The starting design is an antibody Fv that sits across the helices and an N-terminal strand of a putative RelE-like toxin protein from Escherichia coli. Nothing here comes from a binding experiment: every structure and every outcome is predicted.

The target sequence: MRYQVKFREDALKEWQKLDKAIQQQFAKKLKKCCDNPHIPSAKLRGIKDCYKIKLRASGFRLVYQVIDEQLIIAVVAVGKRERSDVYNLASERMR

The starting Fv: VH: QVQLVQSGAEVKKPGASVKVSCKAFGYTFTDYYMHWVRQAPGQGLEWVGWIDLEDGETNYAQKFQGRVTMTRDTSISTAYMELSRLRSDDTAVYYCARTSFLIVDEDIWGQGTMVTVSS VL: DIQMTQSPSSVSASVGDRVTIACRASESIFHLLNWYQQRPGKAPQLLIYAAEYLQSGVPSRFSGSGSGTDFTLTINSLQPEDFATYYCQQGNSISWTFGGGTKLEIK

Predicted starting complex, target first:
Amino acid sequence: MRYQVKFREDALKEWQKLDKAIQQQFAKKLKKCCDNPHIPSAKLRGIKDCYKIKLRASGFRLVYQVIDEQLIIAVVAVGKRERSDVYNLASERMR
Amino acid sequence: QVQLVQSGAEVKKPGASVKVSCKAFGYTFTDYYMHWVRQAPGQGLEWVGWIDLEDGETNYAQKFQGRVTMTRDTSISTAYMELSRLRSDDTAVYYCARTSFLIVDEDIWGQGTMVTVSS
Amino acid sequence: DIQMTQSPSSVSASVGDRVTIACRASESIFHLLNWYQQRPGKAPQLLIYAAEYLQSGVPSRFSGSGSGTDFTLTINSLQPEDFATYYCQQGNSISWTFGGGTKLEIK
Repeated sequence: MRYQVKFREDALKEWQKLDKAIQQQFAKKLKKCCDNPHIPSAKLRGIKDCYKIKLRASGFRLVYQVIDEQLIIAVVAVGKRERSDVYNLASERMR
Repeated sequence: QVQLVQSGAEVKKPGASVKVSCKAFGYTFTDYYMHWVRQAPGQGLEWVGWIDLEDGETNYAQKFQGRVTMTRDTSISTAYMELSRLRSDDTAVYYCARTSFLIVDEDIWGQGTMVTVSS
Repeated sequence: DIQMTQSPSSVSASVGDRVTIACRASESIFHLLNWYQQRPGKAPQLLIYAAEYLQSGVPSRFSGSGSGTDFTLTINSLQPEDFATYYCQQGNSISWTFGGGTKLEIK
């Protein structure tokens, strides 16, 4: 386990609104990402060094940025897939 | 209800080992980390290390490296901390504390186990 | 290791007072700071996690603030049950580090 997870302030607020079960599901996936966060199939186009995590059953999505120099996975946005807002928010926050 | 119940007080001589247990109730044991923290009489809190309860990976404070071993038995939802080559300055209350992988969530502490090391 | 410097080491205050306790990290820990309360003879109890979020059941007179290296715990309208020692703790690195503690004595 090599990378540490950090939250942008706005992403942390979104995280706190999630049900505990959803938080736990994302936490398990983020823990695995810390071993190897560069997952090609999860990489987002148009947002440098950003990746998505999907919870297929619940429809939630999370975007994280990999900061290799500091060994950080930064959570950029989290929310429900059906509105597409998560990816738009991540793009805006990364400018 | 979520709780952690630790084994009873121990009295040991210098050079011996002690193994403290911490049994978890009311939640999925393997979803969390278990930390161990000690407190010498009249002193502050000192981190000993953690164990990932899912896979058994450990991380120990440098001060304890080579003397501490943390293990778990997932079949009985119990974590263990063993400290060897005891010295009088290892006299402390030893706590287990459950946390999630991310420090953005609640934790739960055990009641503490007094370990006394004396000649 | 990240060093955590906590001040003051002790404080005396009266019921109803506002008390502020400071914690400084030797390097940025972002928002990853917890505050614990420890009453005599008891295990530590989490008050505040991620710098500002109250643990379930914690009275609203407790608040936390800060990010990066400088953090504060504030108790508004101090109550008799708030007599305890308070610790900050960082979890930003692979290891935990506790501050030295602040003993709050009610006068």

HC and LC mark the binder's heavy and light chains, and residues without a chain label belong to the target. Numbering runs sequentially along each chain, so it won't match the standard antibody schemes.

CDR-H3 supplies the hydrophobic middle of the interface. HC L102 lies against V5, F7, W15 and A27, HC V104 against F7, L12 and W15, and HC F101 against K31 and C34. Around it, acidic side chains meet target lysines: HC D31 pairs with K28, HC D52 and HC E54 with K31, and HC D105 with K20. The light chain covers K6, F7, L12 and Q16. Each mutant is made from, and compared with, the best design so far, which I'll call the parent sequence.

Grafting HC Y33A onto the parent sequence greatly loosens its predicted grip on the target. This CDR-H1 tyrosine rests against K31, and with alanine there the model can no longer place the binder with confidence. A lysine has a long nonpolar stem below its charge, and a methyl group is probably too small to cover it as the ring does.

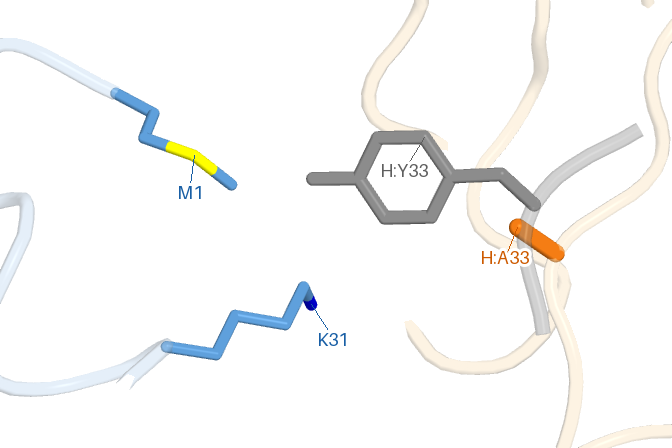
HC Y33A near M1 and K31, with the old side chain gray, the new one orange and target residues blue. Dashes in these pictures mark polar contacts in a single prediction; only those that persist from model to model count as bonds in the text.

For predicted binding, HC F101W is very harmful. The phenylalanine in CDR-H3 contacts K31 and C34, whereas the tryptophan mutant has no reliable docked arrangement. Both residues are aromatic, so the larger size or different shape of the indole is the likely problem.

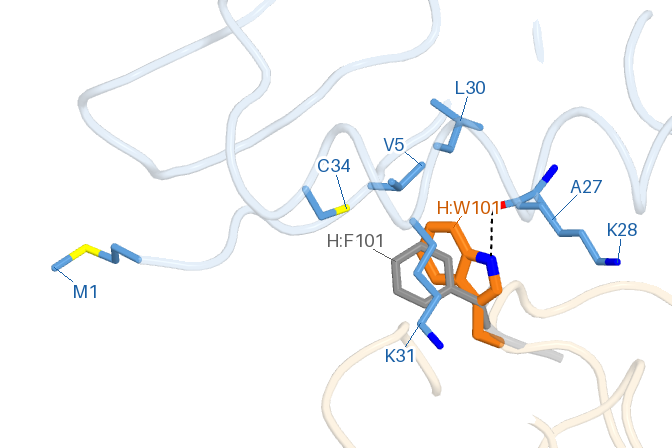
HC F101W among target residues V5, A27, K28, L30, K31 and C34.

With HC L102D in place, computed binding falls sharply. The leucine sits on the nonpolar patch of V5, F7, W15 and A27, and without it no trustworthy complex emerges. Burying a carboxylate there would mean stripping away its water with no countercharge in return, which plausibly accounts for the loss.

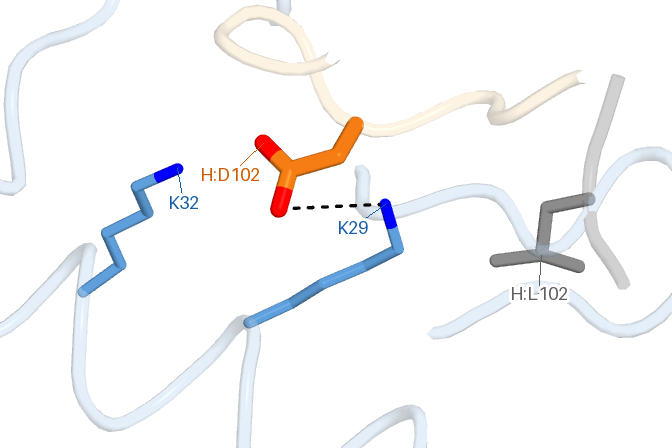
HC L102D, with the old binder overlaid on the new pose and target K29 and K32 drawn.

According to the prediction, LC N92Y makes the binder much worse at holding the target. The CDR-L3 asparagine hydrogen bonds to K6 through both its backbone and its side chain, while the mutant's position on the target is uncertain. I suspect that a short amide lets this loop approach the target strand in a way that a bulky ring cannot.

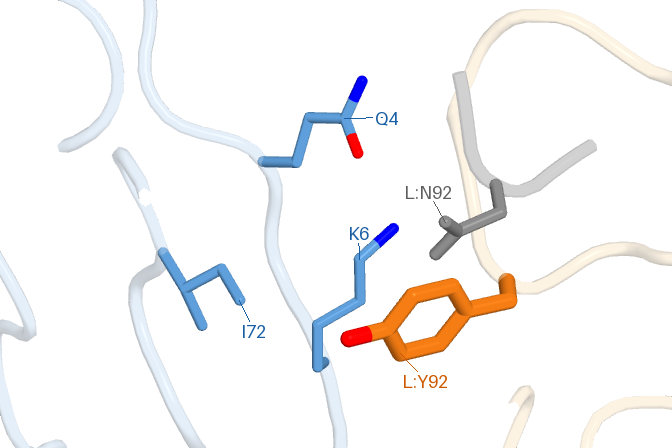
LC N92Y beside target Q4, K6 and I72.

In this model, HC L102F appears to leave the binder no better or worse at binding. The ring keeps V5 and A27 but trades F7 and W15 for L30 and K31, and nearby HC D55 replaces HC E54 as a partner for K31. Taken with the aspartate result, this suggests that the position needs a hydrophobe but allows some choice of shape. The parent sequence keeps its leucine.

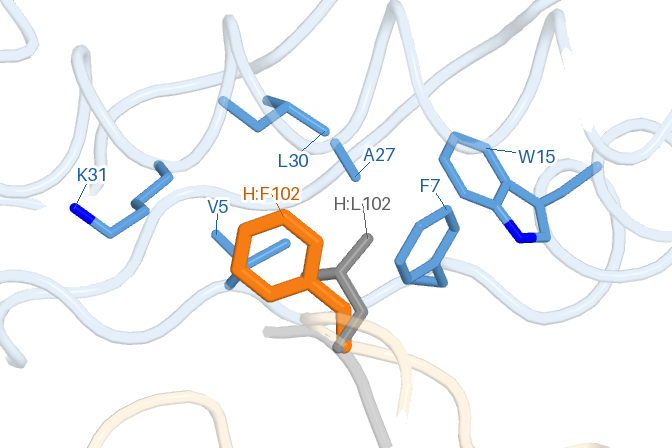
HC L102F with target V5, F7, W15, A27, L30 and K31.

Putting HC F101Y into the parent sequence leaves its modelled grip about the same, so it is not carried forward. The tyrosine still lies against K31 and touches A27 and L30 instead of C34, while HC L102 swaps its packing against W15 for a backbone hydrogen bond. The site seems to accept a single ring with or without a hydroxyl, even though it fares badly with tryptophan's fused rings.

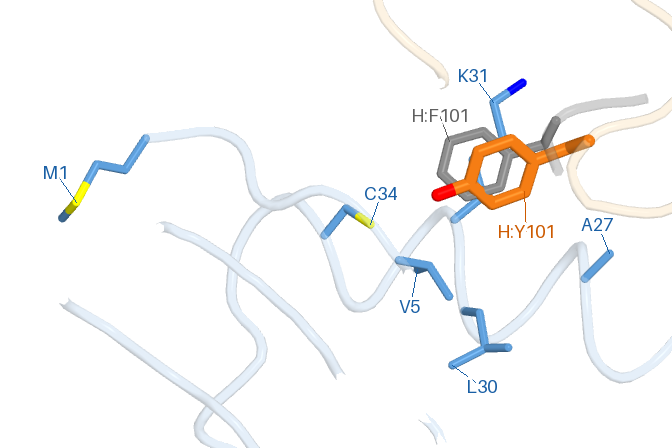
HC F101Y with target V5, A27, L30, K31 and C34.

HC D52V is predicted to be harmful to binding. The aspartate in CDR-H2 forms a salt bridge with K31, and the valine mutant cannot be docked convincingly. Valine is of broadly similar size but has no charge, so losing the ion pair is the simplest reading.

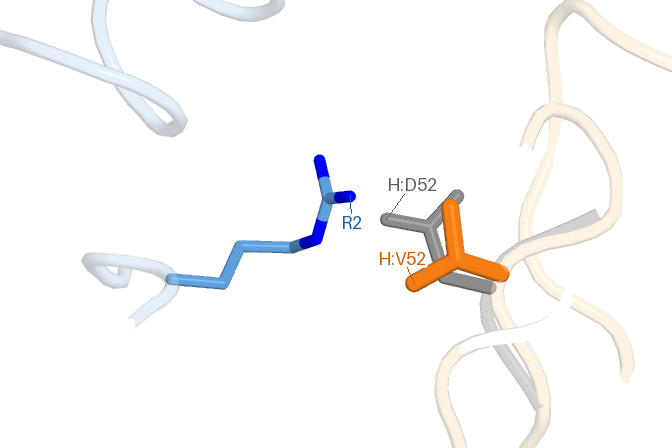
HC D52V and target R2, with the old binder superimposed on the new pose.

With HC D31Y in place, expected binding falls. In the parent sequence, this CDR-H1 aspartate pairs with K28 and its backbone hydrogen bonds to Q24. The mutant gives no dependable structure to inspect, but tyrosine cannot offer K28 a negative charge, which may be what it costs.

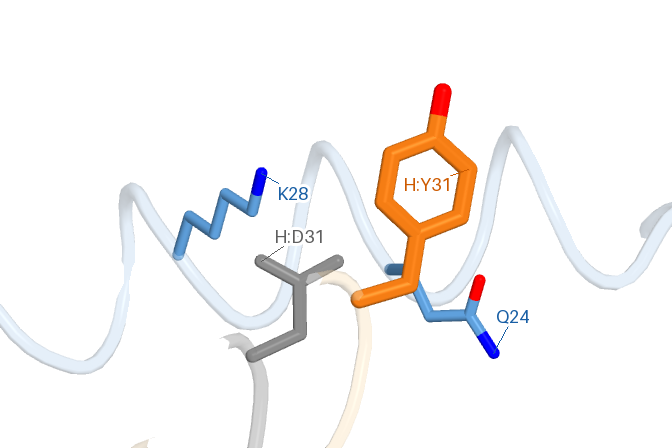
HC D31Y next to target Q24 and K28.

By the prediction, HC D105H makes the binder neither better nor worse at holding on. This CDR-H3 position gives up its salt bridge with K20 and gains a hydrogen bond to W15. Elsewhere HC I103 picks up F7, while LC H31 loses F7 and L12. The gains and losses may simply cancel, and the aspartate stays.

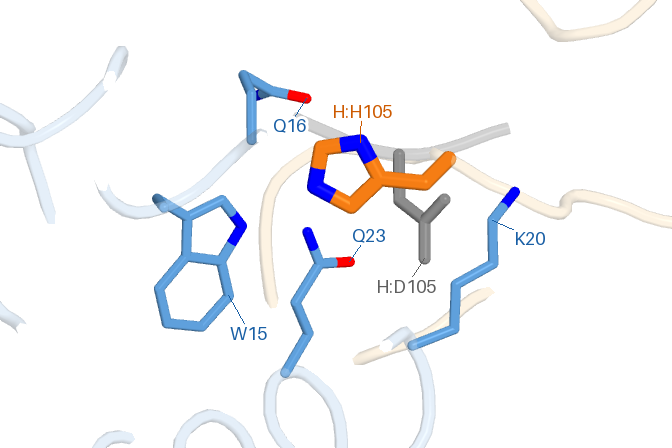
HC D105H with target W15, Q16, K20 and Q23.

In this model, LC L32Y appears to leave the binder better at binding the target. The CDR-L1 leucine only leans on K6, whereas the tyrosine keeps that contact and adds a hydrogen bond to the backbone of F7. Backbone groups along a strand make well-positioned partners for a hydroxyl, so this bond is a likely contributor. There are changes farther away too, including new salt bridges from HC D52 and HC D55 to R2 and the loss of the contact between LC F30 and K6. LC L32Y becomes part of the parent sequence.

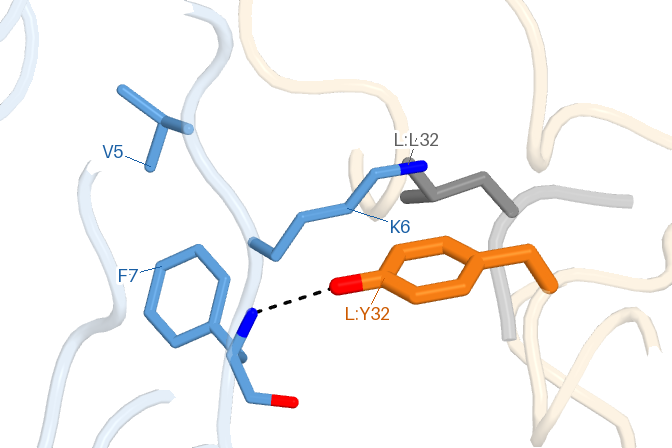
LC L32Y alongside target V5, K6 and F7.

Grafting LC Y53V onto the new parent sequence probably loosens its predicted grip. The CDR-L2 tyrosine lies across L12 and Q16 on a target helix, while valine only grazes Q16 and seems too short to cover that surface. The heavy chain also loses salt bridges to K28 and R2, so any cost may not be purely local. The tyrosine is retained.

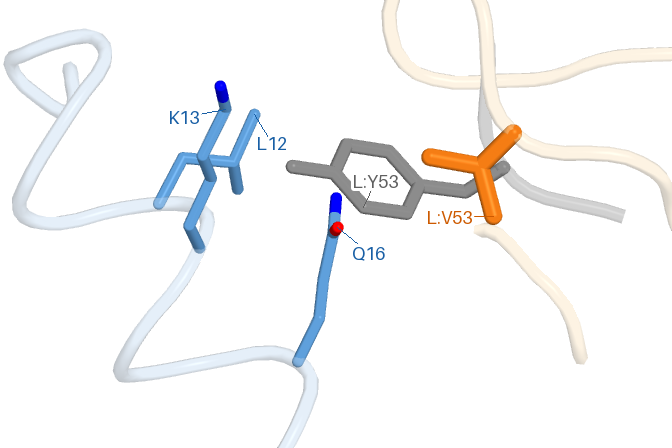
LC Y53V with target L12, K13 and Q16.

For computed binding, LC I94Y is inconsequential. The CDR-L3 isoleucine hardly reaches Q4, whereas tyrosine settles against it and hydrogen bonds to the backbone of V5. However, HC D52 and HC D55 lose their salt bridges to R2, which may offset the local gain. The mutation is not kept.

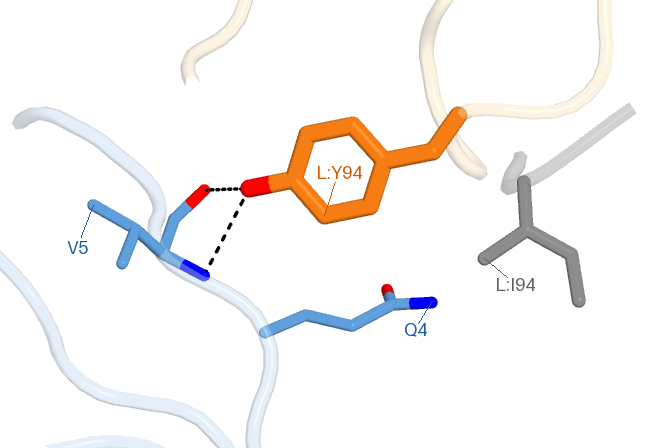
LC I94Y by target Q4 and V5, with the old binder overlaid on the new pose.

With HC E57D in place, predicted binding stays level. In the current parent sequence this CDR-H2 glutamate forms a salt bridge with R2, and aspartate keeps the bridge while also lying against the arginine. Either length of acid apparently reaches, and the glutamate remains.

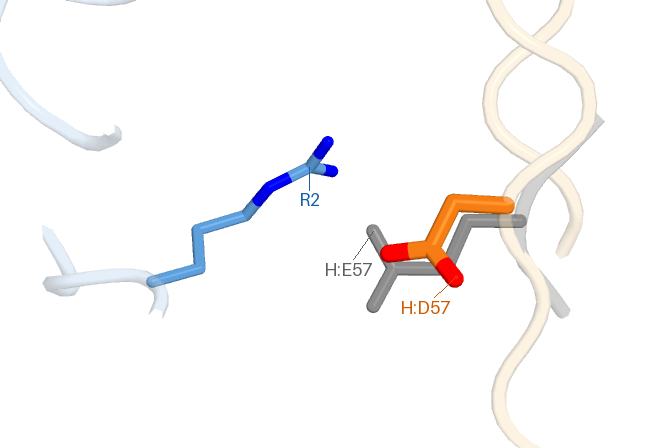
HC E57D and target R2.

According to the prediction, HC D55N makes the binder better at holding the target. The contacts don't readily explain this, since the CDR-H2 aspartate has a salt bridge with R2 and the asparagine only brushes it. One possible contribution lies in the other chain, where LC E52 is no longer close to the like charge of E9. With other acids available to R2, this one may also be redundant. The parent sequence is now LC L32Y + HC D55N.

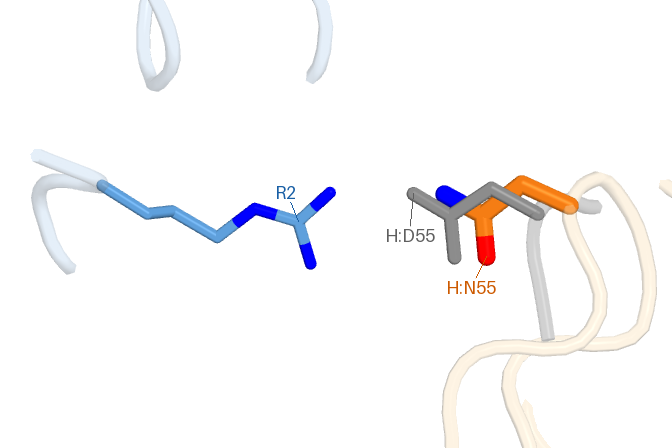
HC D55N and target R2.

As modelled, HC E106D leaves the binder about as good at binding as before. Both acids form a salt bridge from CDR-H3 to K20, so the charge pairing survives the shorter side chain. Within the loop, HC I103 takes over F7 and L12 from HC V104. The parent sequence is unchanged.

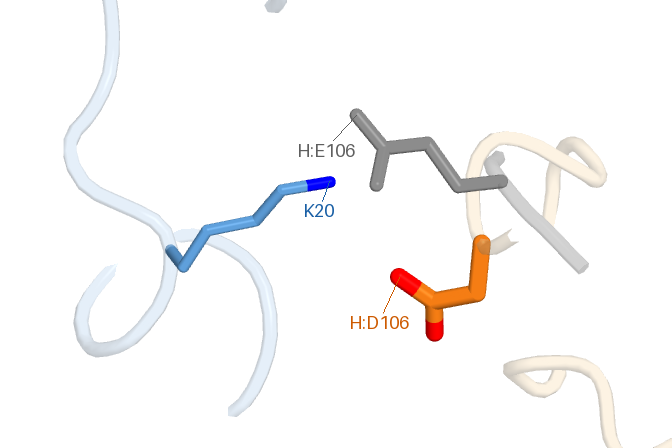
HC E106D beside target K20.

Adding LC I94R to the parent sequence does not shift its computed grip, and the mutation is dropped. Isoleucine only skims Q4, and arginine does no more than skim Y3 and Q4, while HC D105 loses its salt bridge with K20. Since isoleucine, tyrosine and arginine all fare similarly, this looks like a tolerant position at the rim.

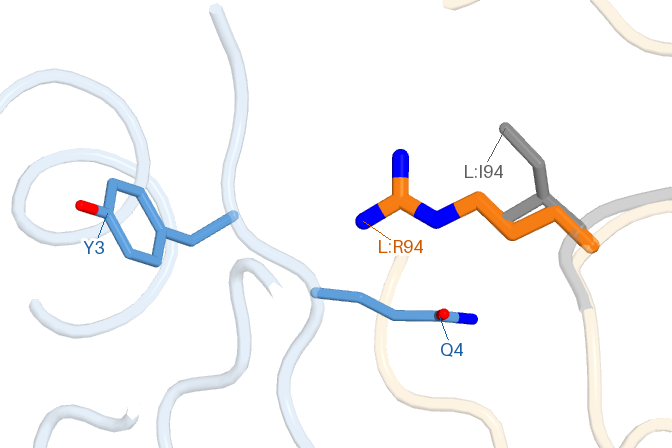
LC I94R near target Y3 and Q4.

For predicted binding, HC V104H is beneficial. The valine contacts F7 and L12, yet the histidine has no consistent contact with the target, so any explanation has to be indirect. HC I103 now lies against F7, HC E106 rests on K20, and LC N92 adds a backbone hydrogen bond to Q4, although HC F101 loses V5 and LC Y49 loses Q16. The mutation may let CDR-H3 and its neighbours settle more favorably. It joins LC L32Y + HC D55N in the parent sequence.

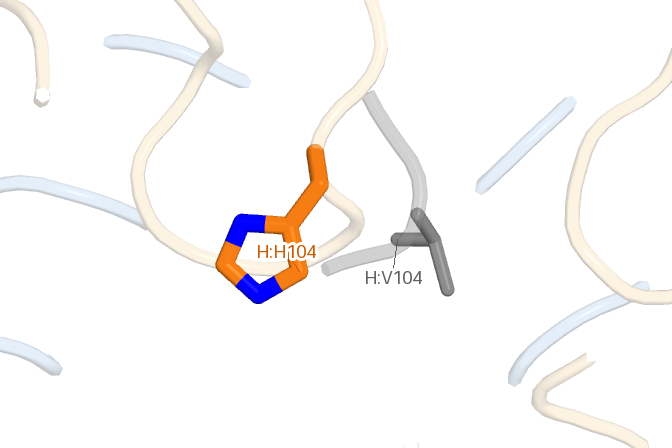
HC V104H, with the old binder superimposed on the new pose and no target residue near enough to draw.

With HC E57W in place, modelled binding holds steady. The salt bridge to R2 gives way to packing against the same residue, and HC D31 gains a contact with Q24. Aromatic rings often sit well against arginine, so one kind of interaction may be substituting for another. The glutamate is kept.

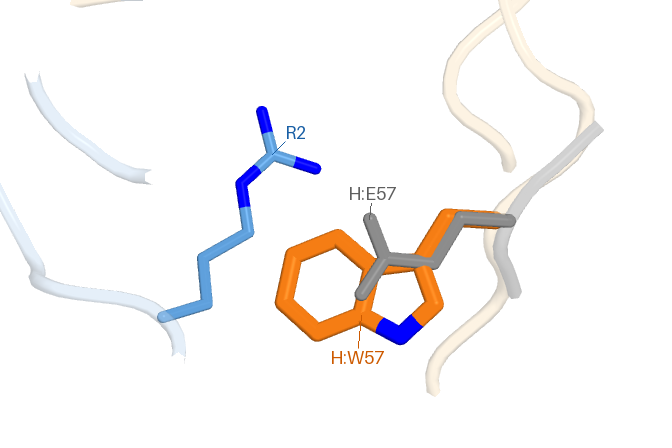
HC E57W next to target R2.

The prediction is that HC D31H makes the binder worse at holding the target. The salt bridge with K28 disappears, and histidine finds no lasting partner. LC Y49 regains Q16, but LC E52 is again close to E9 and HC E106 no longer rests on K20. Histidine is mostly uncharged at neutral pH, so this result and the tyrosine one both point to a preference for an acid here.

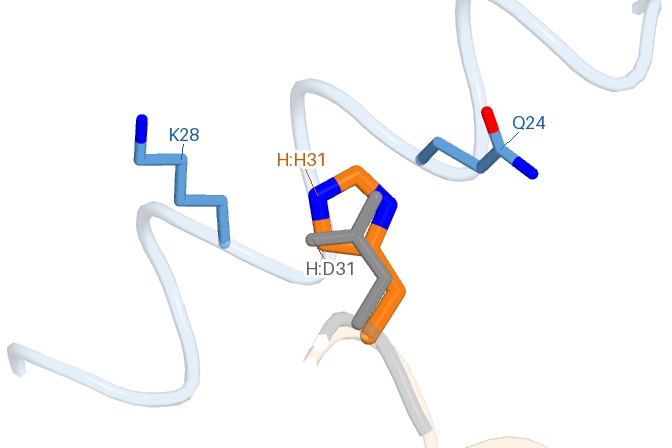
HC D31H with target Q24 and K28.

The best design overall is LC L32Y + HC D55N + HC V104H. It is predicted to bind far better than the starting Fv, with moderate confidence in the modelled interface.

Its sequence: VH: QVQLVQSGAEVKKPGASVKVSCKAFGYTFTDYYMHWVRQAPGQGLEWVGWIDLENGETNYAQKFQGRVTMTRDTSISTAYMELSRLRSDDTAVYYCARTSFLIHDEDIWGQGTMVTVSS VL: DIQMTQSPSSVSASVGDRVTIACRASESIFHYLNWYQQRPGKAPQLLIYAAEYLQSGVPSRFSGSGSGTDFTLTINSLQPEDFATYYCQQGNSISWTFGGGTKLEIK

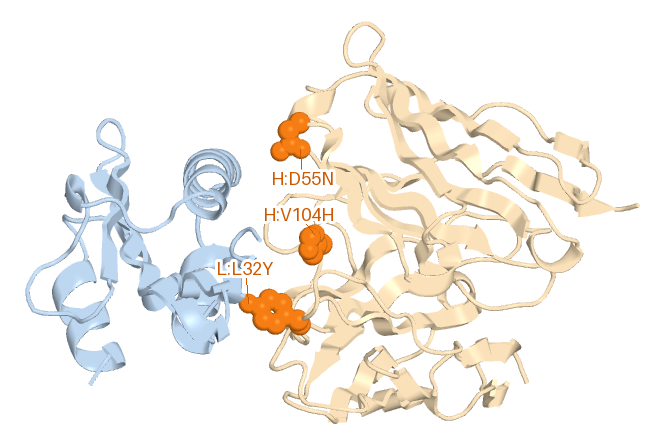
The whole final complex, with the target pale blue, the binder pale orange and the side chains that differ from the start as orange spheres.

If you are designing against this surface, the predictions favor a hydrophobic CDR-H3 center with acids facing the surrounding lysines. Keep leucine or phenylalanine at HC 102 for the patch around V5 and A27, and phenylalanine or tyrosine at HC 101 against K31. The acids with the best support are HC D31, facing K28, and HC D52, facing K31. HC Y33 is worth keeping too, given how poorly alanine does in the starting design.

On the light chain, the predictions favor tyrosine at LC 32 to reach the backbone of F7, asparagine at LC 92 to hydrogen bond with K6, and probably tyrosine at LC 53 over L12 and Q16. They also prefer asparagine at HC 55 and histidine at HC 104, though neither makes much direct contact. HC 57, HC 105, HC 106 and LC 94 tolerate the substitutions tried, and extra contacts there bring no clear predicted gain.

The changes to avoid, going by these models, are a negative charge in the hydrophobic center, bulk such as tryptophan at HC 101 or tyrosine at LC 92, and loss of the aspartates at HC 31 and HC 52.